# A minibinder against a Halobaculum glycosyl transferase

The most distinctive residue of this site was a glycine just past the end of a target helix, where the absence of a side chain left the backbone open to an approaching binder. The target was a family 2 glycosyl transferase from Halobaculum, possibly a single domain of it, and the binder was a helical protein of 93 residues.

Target sequence: MISPEEVSVVIPTLDPDPITLESVPDTVETAVVSEGNRAEARNLGAAQTDGKILVFCDDDITFEESFFWQHVREARQGLVIGLEDFDFGLLLTRFFVLSRQVFESLGGFDERLNHMEDTEFCLHALNKGLELRGLPRDSIHHEEHESVGQGTLQTLQATAYLCVRYPQYAPSLLKGVLNF

Starting binder: EEEEEEEEELTKEERLEKYKEVREEYLGEDINFDVKDMLKAFAKLQERYKDDPGLKEIFKKLLKLMKEVYDEYVGDDADEEVKKLFKILEKED

Predicted structure:
Amino acid sequence: MISPEEVSVVIPTLDPDPITLESVPDTVETAVVSEGNRAEARNLGAAQTDGKILVFCDDDITFEESFFWQHVREARQGLVIGLEDFDFGLLLTRFFVLSRQVFESLGGFDERLNHMEDTEFCLHALNKGLELRGLPRDSIHHEEHESVGQGTLQTLQATAYLCVRYPQYAPSLLKGVLNF
Amino acid sequence: EEEEEEEEELTKEERLEKYKEVREEYLGEDINFDVKDMLKAFAKLQERYKDDPGLKEIFKKLLKLMKEVYDEYVGDDADEEVKKLFKILEKED
């Protein structure tokens, strides 16, 4: 049983009124953060909120309130919940749930990364022995647009960095980067 | 049992510093990873997995992609060390 005061939602966005707010329960503390890169914004949002459970959302999703509470209630130490990422076999931060204690034990997102910060977080979690639980992508509604325009060179650089940092995951990372 | 631990509420700034400290303890001080570092890393990975037929094919595709993207990005200003690193990667093919 989780009370609304125990949960905080963080939405990194340049939009002061993102559509995602329509799905977040009214009673839940929500930080809409426009500062820095995506990792910086998520860390800032986590730091300025007080819920024992953190939910990171993109700014362009909608979901049922029952879906939100179902997965908030499933959060526990040792577990990270998010939408499945088929390219790397990890999780997307599009909808991403974990305890604050887990988040802080990993040191949040790596703010040095302008690309693949979500991938790095998941690899860090796996390297620490945490479980990743993937939710089907169609569990929520996402505004249909392609995440194009990402810097291909920067993605290759980030991939190489992650291969050095997490050598045990290098084969998966190398295969995943070509699936873009 | 000391169940009544002292709870100190961290400020936003203290939390952000804590995240940074955890990360620095975990990752050390390697904070730059440029194109030369990328190419050196891929060369080491290519050598490490040279006997894996699946990854060998992936490296061929990666080399082609990296070269196309880098040439478009820098044009005529390509660094001589970068050119040498690409040649190393090409010879493993």

All structures and binding effects here, however plausible, were computed rather than measured.

That glycine was G107. The binder's helix 2 lay across it and the target's nearby A47, while binder helices 3 and 4 covered a largely hydrophobic stretch from about L153 to L178. Each variant was compared with the baseline, the best design up to that point.

## Helix 2 and the surface around A47

The first variant combined Y19->W with K91->L and was a predicted setback. The binder's Y19 had rested on the target's N43, A47, F103, E104 and G107. Tryptophan traded N43 for A46, and the binder's nearby R23 lost two backbone hydrogen bonds and its salt bridge to target E120, though it gained a bond to F109. The larger ring may have disturbed its neighbour. Position 91 had no steady target contact in either form.

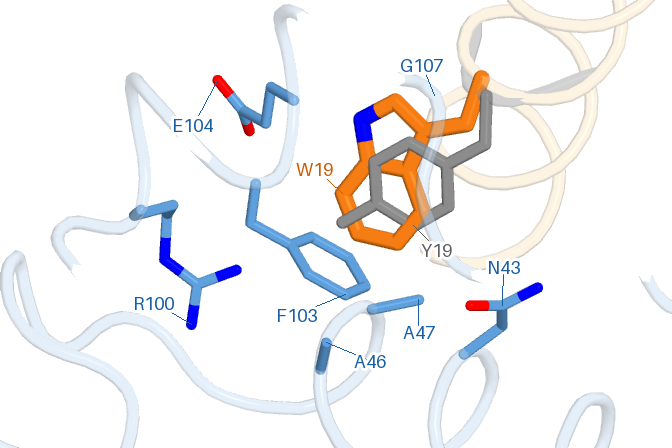
Y19->W near N43, A47, F103 and G107, with the old side chain gray, the new one orange and target residues blue. Each close-up shows one of several predicted models, with close polar atoms joined by dashes; only those that persist from model to model count as bonds in the text.

With R15->L and L27->F, the binder was predicted to hold the target about as firmly. Leucine still touched target A47 but gave up arginine's salt bridge to D50 and hydrogen bonds to the A47 and T49 backbone. F27 added target H124 and Y166 to its R165 contact. Either the polar bonds were worth little, perhaps offset by repulsion from target R100, or the new packing compensated.

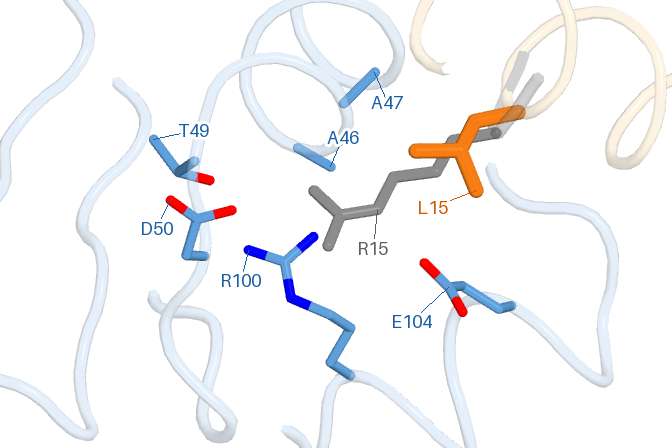
R15->L beside the target's A47, T49, D50 and R100.

For the L16->V, D30->E variant, computed affinity was maintained. The shorter valine kept target N43 and L44 but no longer reached A47, and position 30 only grazed R112 with either acid. A new salt bridge from binder K20 to target E111 brought no net gain.

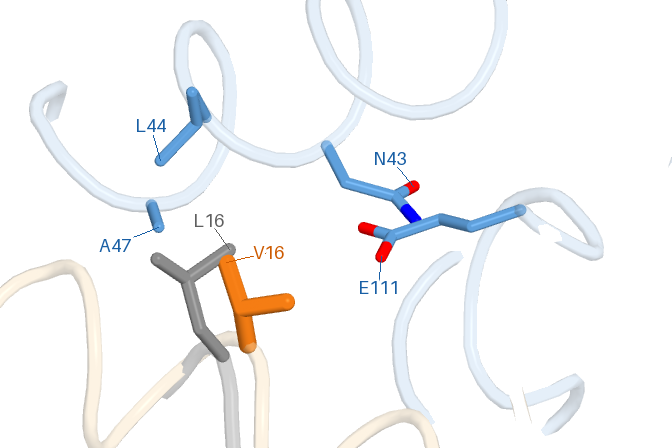
L16->V with the target's N43, L44 and A47.

The predicted affinity conferred by R15->K and V35->A trailed the baseline's by a wide margin. Lysine reproduced all of arginine's contacts. In helix 3, however, alanine lost valine's packing on target L153, and binder F33 came off V164. That made the smaller hydrophobic side chain the likelier cause, although it was never tried alone.

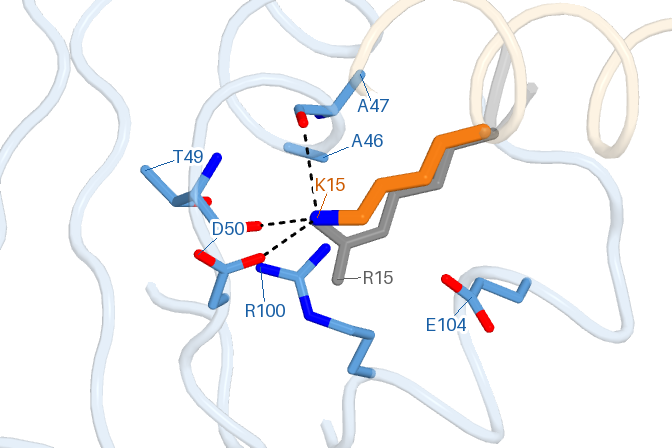
R15->K beside the target's A47, T49 and D50.

## The hydrophobic patch at L174

With Y49->W and L55->Y, the modelled interaction was badly undermined. Binder L55 had packed against target P171, L174 and K175, whereas tyrosine kept only P171. W49 hardly reached that proline, which Y49 had contacted, and binder I58 lost L174. Two enlarged aromatic side chains were probably more than this corner could seat.

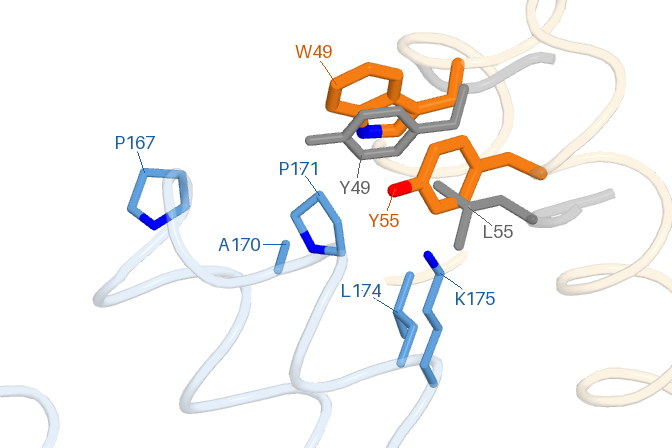
L55->Y and Y49->W near the target's P171, L174 and K175.

The E9->R, F59->V variant was predicted to perform worse than the baseline. Position 9 made no steady target contact before or after. Binder F59 had packed on target L174, which valine scarcely reached, and binder F42 lost L174 too, although Y49 picked it up. Removing the ring plausibly loosened the cluster around that leucine.

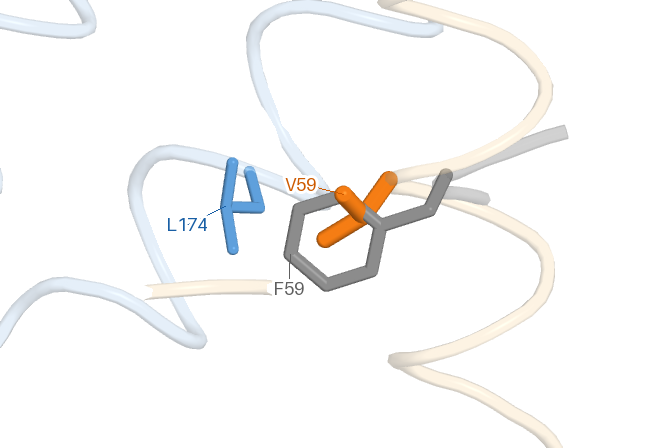
F59->V next to the target's L174.

## The G107 loop and its flanks

R23->L with L27->I amounted to a large predicted setback. Binder R23 had hydrogen-bonded to the backbone of target L106, G107 and G108 and paired with E120. Leucine, with neither charge nor side-chain donors, made no steady contact. I27 left target R165, and the binder shifted, losing packing on L153 and L174. I suspect the missing polar anchor, though both mutations could have contributed.

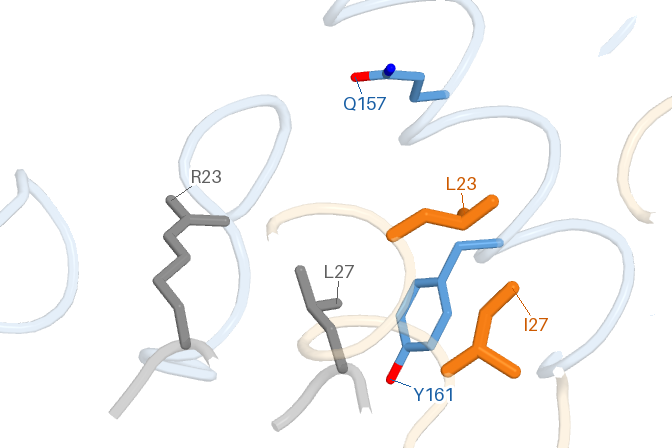
R23->L and L27->I with the target's Q157 and Y161, the two designs superposed.

With K12->P and V22->I, the modelled grip on the target was essentially unchanged. Proline kept target A47 and Q48 but lost L44, and its place near the start of helix 2 probably made it tolerable. Isoleucine stayed on G107 while giving up L106.

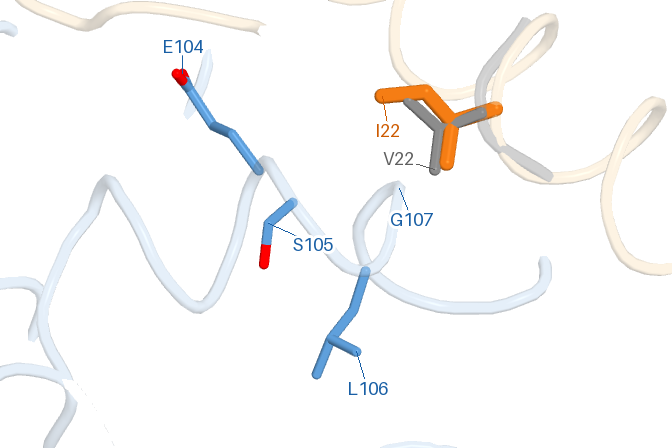
V22->I over the target's L106 and G107.

The Y19->F, I58->G variant's predicted affinity fell sharply. Phenylalanine retained all of tyrosine's partners except target A47. Glycine erased I58's packing on L174, K175 and L178, and binder F33 and V35 lost contacts as well. Since glycine also tends to destabilize a helix, it was the stronger suspect.

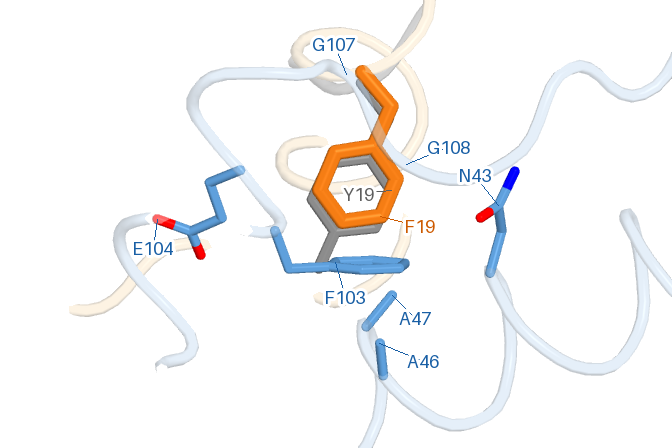
Y19->F among the target's N43, A47, F103 and G107.

## Helix 4 and the loop after helix 2

The computed affinity with L62->I and M66->I roughly equalled the baseline's. Position 62 moved from target L178 to L156, while position 66 nearly let go of L156 and binder F42 gained it. The hydrophobic side chains seem simply to have redistributed the work.

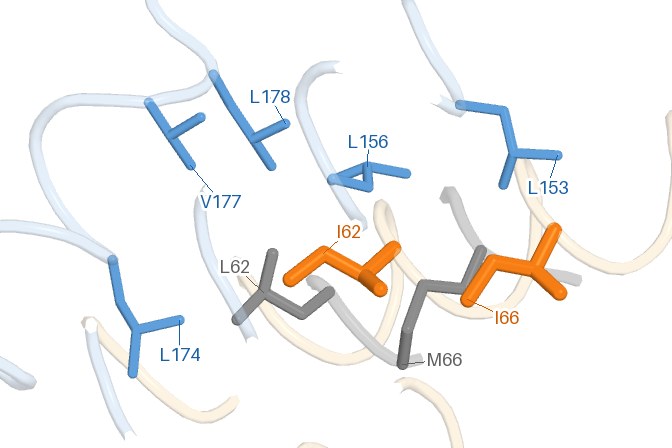
L62->I and M66->I near the target's L156, L174 and L178.

L27->F and K61->N left the predicted interaction undisturbed. F27 packed on target R165 as leucine had, this time without the additional contacts seen earlier. N61 still touched L178, suggesting that the lysine's charge had mattered little there.

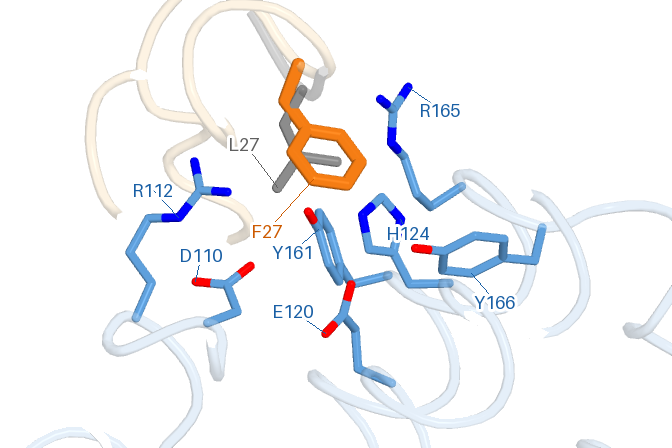
L27->F near the target's H124, R165 and Y166.

## Between R112 and H124

The R23->W, I31->W variant performed far worse than the baseline in the prediction. No reliable pose emerged, so there were no new contacts to read. Tryptophan could not have replaced binder R23's salt bridge to target E120, and a second bulky ring where I31 had met R112 may have compounded the problem.

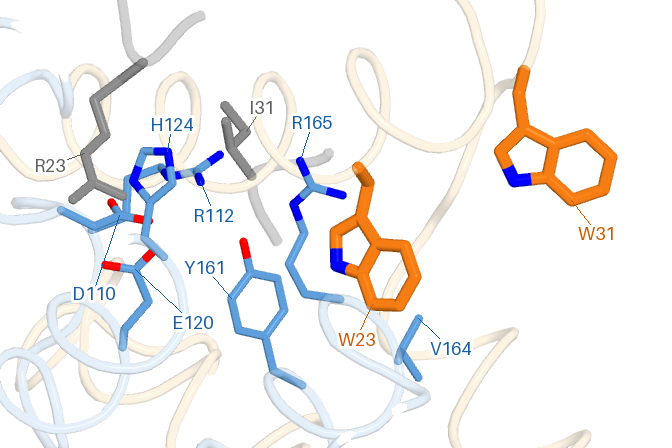
R23->W and I31->W superposed on the baseline pose, near the target's D110, R112 and E120.

V22->S with I31->Q was computed to be a neutral change. Serine only brushed the target's L106 and G107, where valine had packed, and glutamine lost I31's contact with R112. Binder R23 exchanged its hydrogen bond to G107 for one to H124. Neither hydrophobic contact appeared essential.

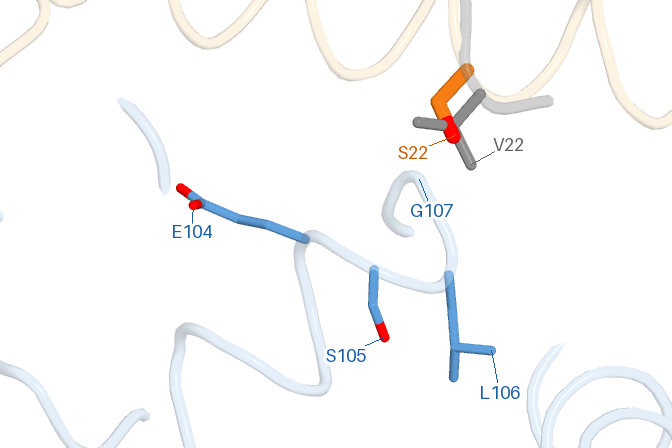
V22->S beside the target's E104, S105, L106 and G107.

With R23->K and I31->V, the binder was predicted to hold the target more firmly. Lysine kept the E120 salt bridge and the backbone bond to L106, lost those to G107 and G108, and both packed against and hydrogen-bonded to H124. Valine added target L113 and Y161 to R112, while the binder's L27 and G28 gained contacts too. Slightly smaller side chains may have let the intervening loop settle closer, though the credit could not be divided. Both mutations entered the baseline.

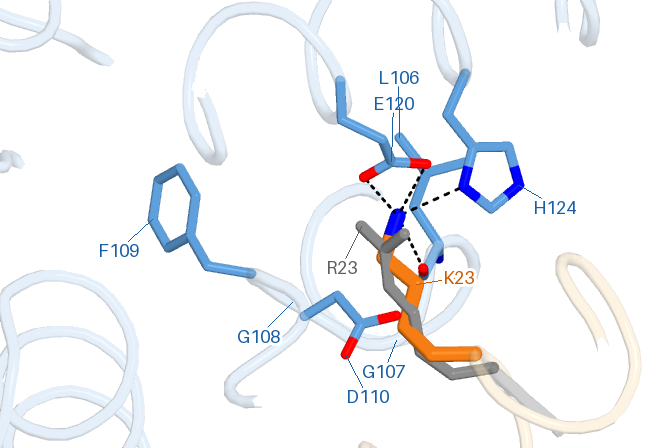
R23->K among the target's L106, D110, E120 and H124.

## Helices 3 and 4 around P167

For the D34->M, L55->M variant, predicted affinity increased. Binder D34 had only skimmed target Q157, whereas methionine packed on P167. Position 55 left P171, L174 and K175 for L178. The binder shifted, with Y19 gaining target A47 and the K23 backbone bonding to R165, while L27 lost D110 and E120. Flexible, nonpolar methionines plausibly suited this new seating on a hydrophobic surface, but neither was tested alone. Both were carried forward.

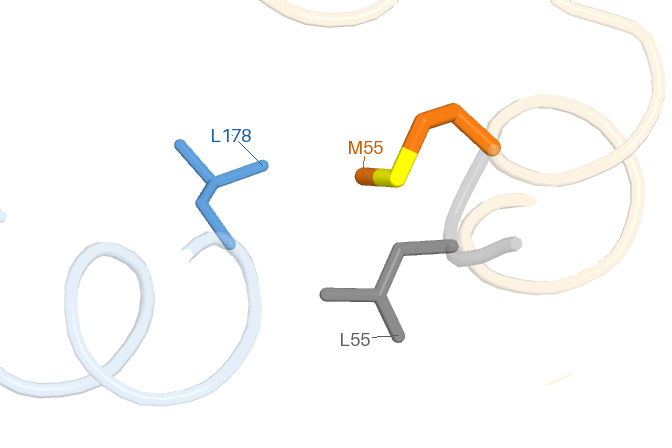
L55->M with the target's L178, the two designs superposed.

## The surfaces at G107 and V164

The expected affinity with Y19->R and V69->F fell far below the new baseline's, and no pose could be trusted. Binder Y19 had covered target F103 and G107 and now also hydrogen-bonded to E104, while V69 sat against Y161 and V164. Losing the ring at one position or crowding the other could each explain the result.

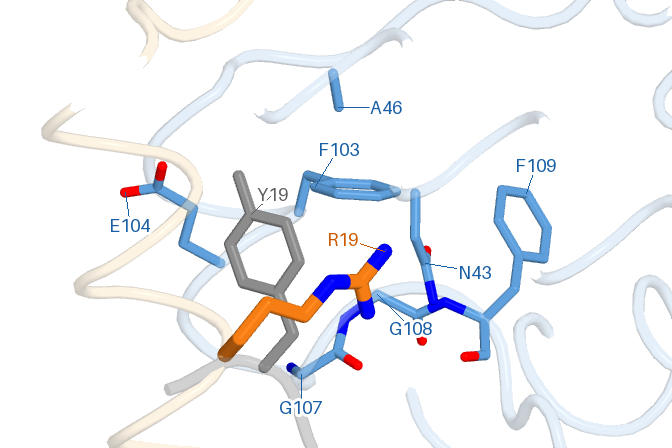
Y19->R superposed on the baseline pose, near the target's N43, F103, E104 and G107.

With M66->Q and Y73->W, the computed interaction was severely weakened, again without a dependable pose. Binder M66 had come to lie on target A160 and V164, and Y73 on R165. A polar amide would suit that nonpolar pair poorly, and the larger ring may not have fitted.

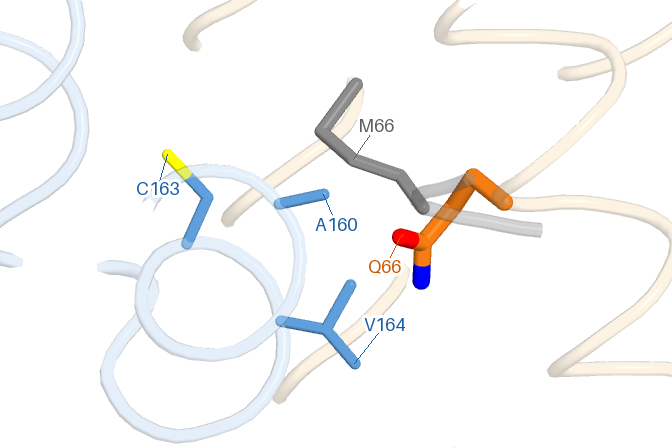
M66->Q superposed on the baseline pose, beside the target's A160, C163 and V164.

The K23->F, Y73->E variant was predicted to perform far worse than the baseline and had no convincing placement. Phenylalanine could not supply lysine's side-chain bonds to target E120, H124 and the loop backbone, in keeping with the other uncharged replacements there. Glutamate removed the ring that had packed on R165, and any attraction to that arginine apparently did not make up for the changes.

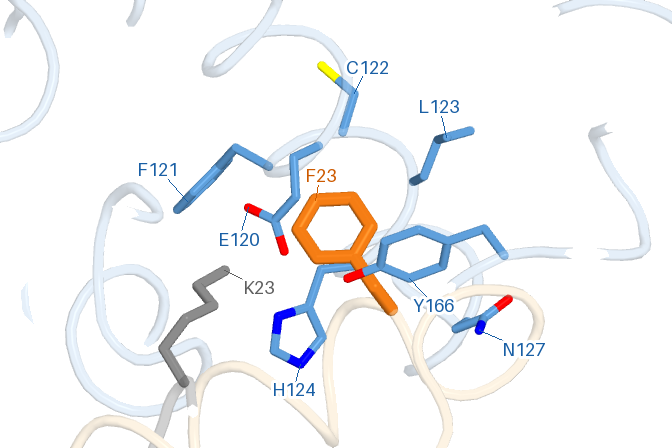
K23->F superposed on the baseline pose, near the target's E120, H124 and N127.

## What the target wants

The best design carried R23->K, I31->V, D34->M and L55->M. It had a confidently modelled interface and was predicted to bind far better than the start.

Final binder: EEEEEEEEELTKEERLEKYKEVKEEYLGEDVNFMVKDMLKAFAKLQERYKDDPGMKEIFKKLLKLMKEVYDEYVGDDADEEVKKLFKILEKED

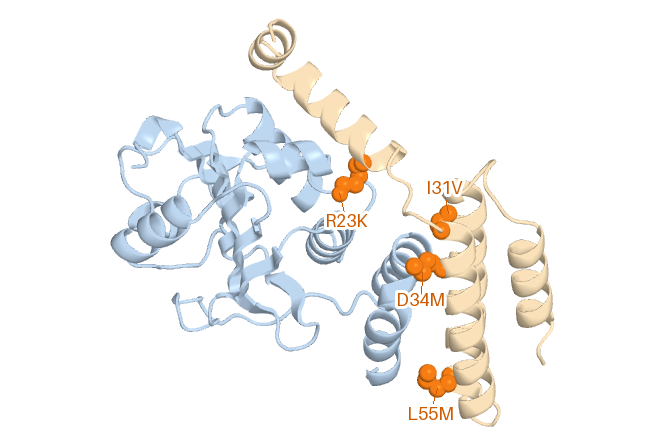
The final complex, with the target pale blue, the binder pale orange and side chains that differ from the start as orange spheres.

The predictions favored a positively charged hydrogen-bond donor at binder position 23, facing the target's E120, H124 and the backbone around G107. Lysine appeared in the best design, and every variant with leucine, tryptophan or phenylalanine there fared far worse, though always alongside a second mutation. Beside it, the models favored tyrosine at 19, lying over target F103 and G107.

Across helices 3 and 4, the predictions favored well-fitted nonpolar side chains: binder M34 and V35 on target P167, M55 and F59 on L178, and M66 and V69 on V164, with Y73 against R165. Binder positions 12, 16, 22 and 61 tolerated substitution in the starting pose. The mutations to avoid, as far as these pairs could show, were those that shrank the hydrophobic residues at 35, 58 or 59, put larger rings at 19, 49, 55 or 69, or made 66 polar.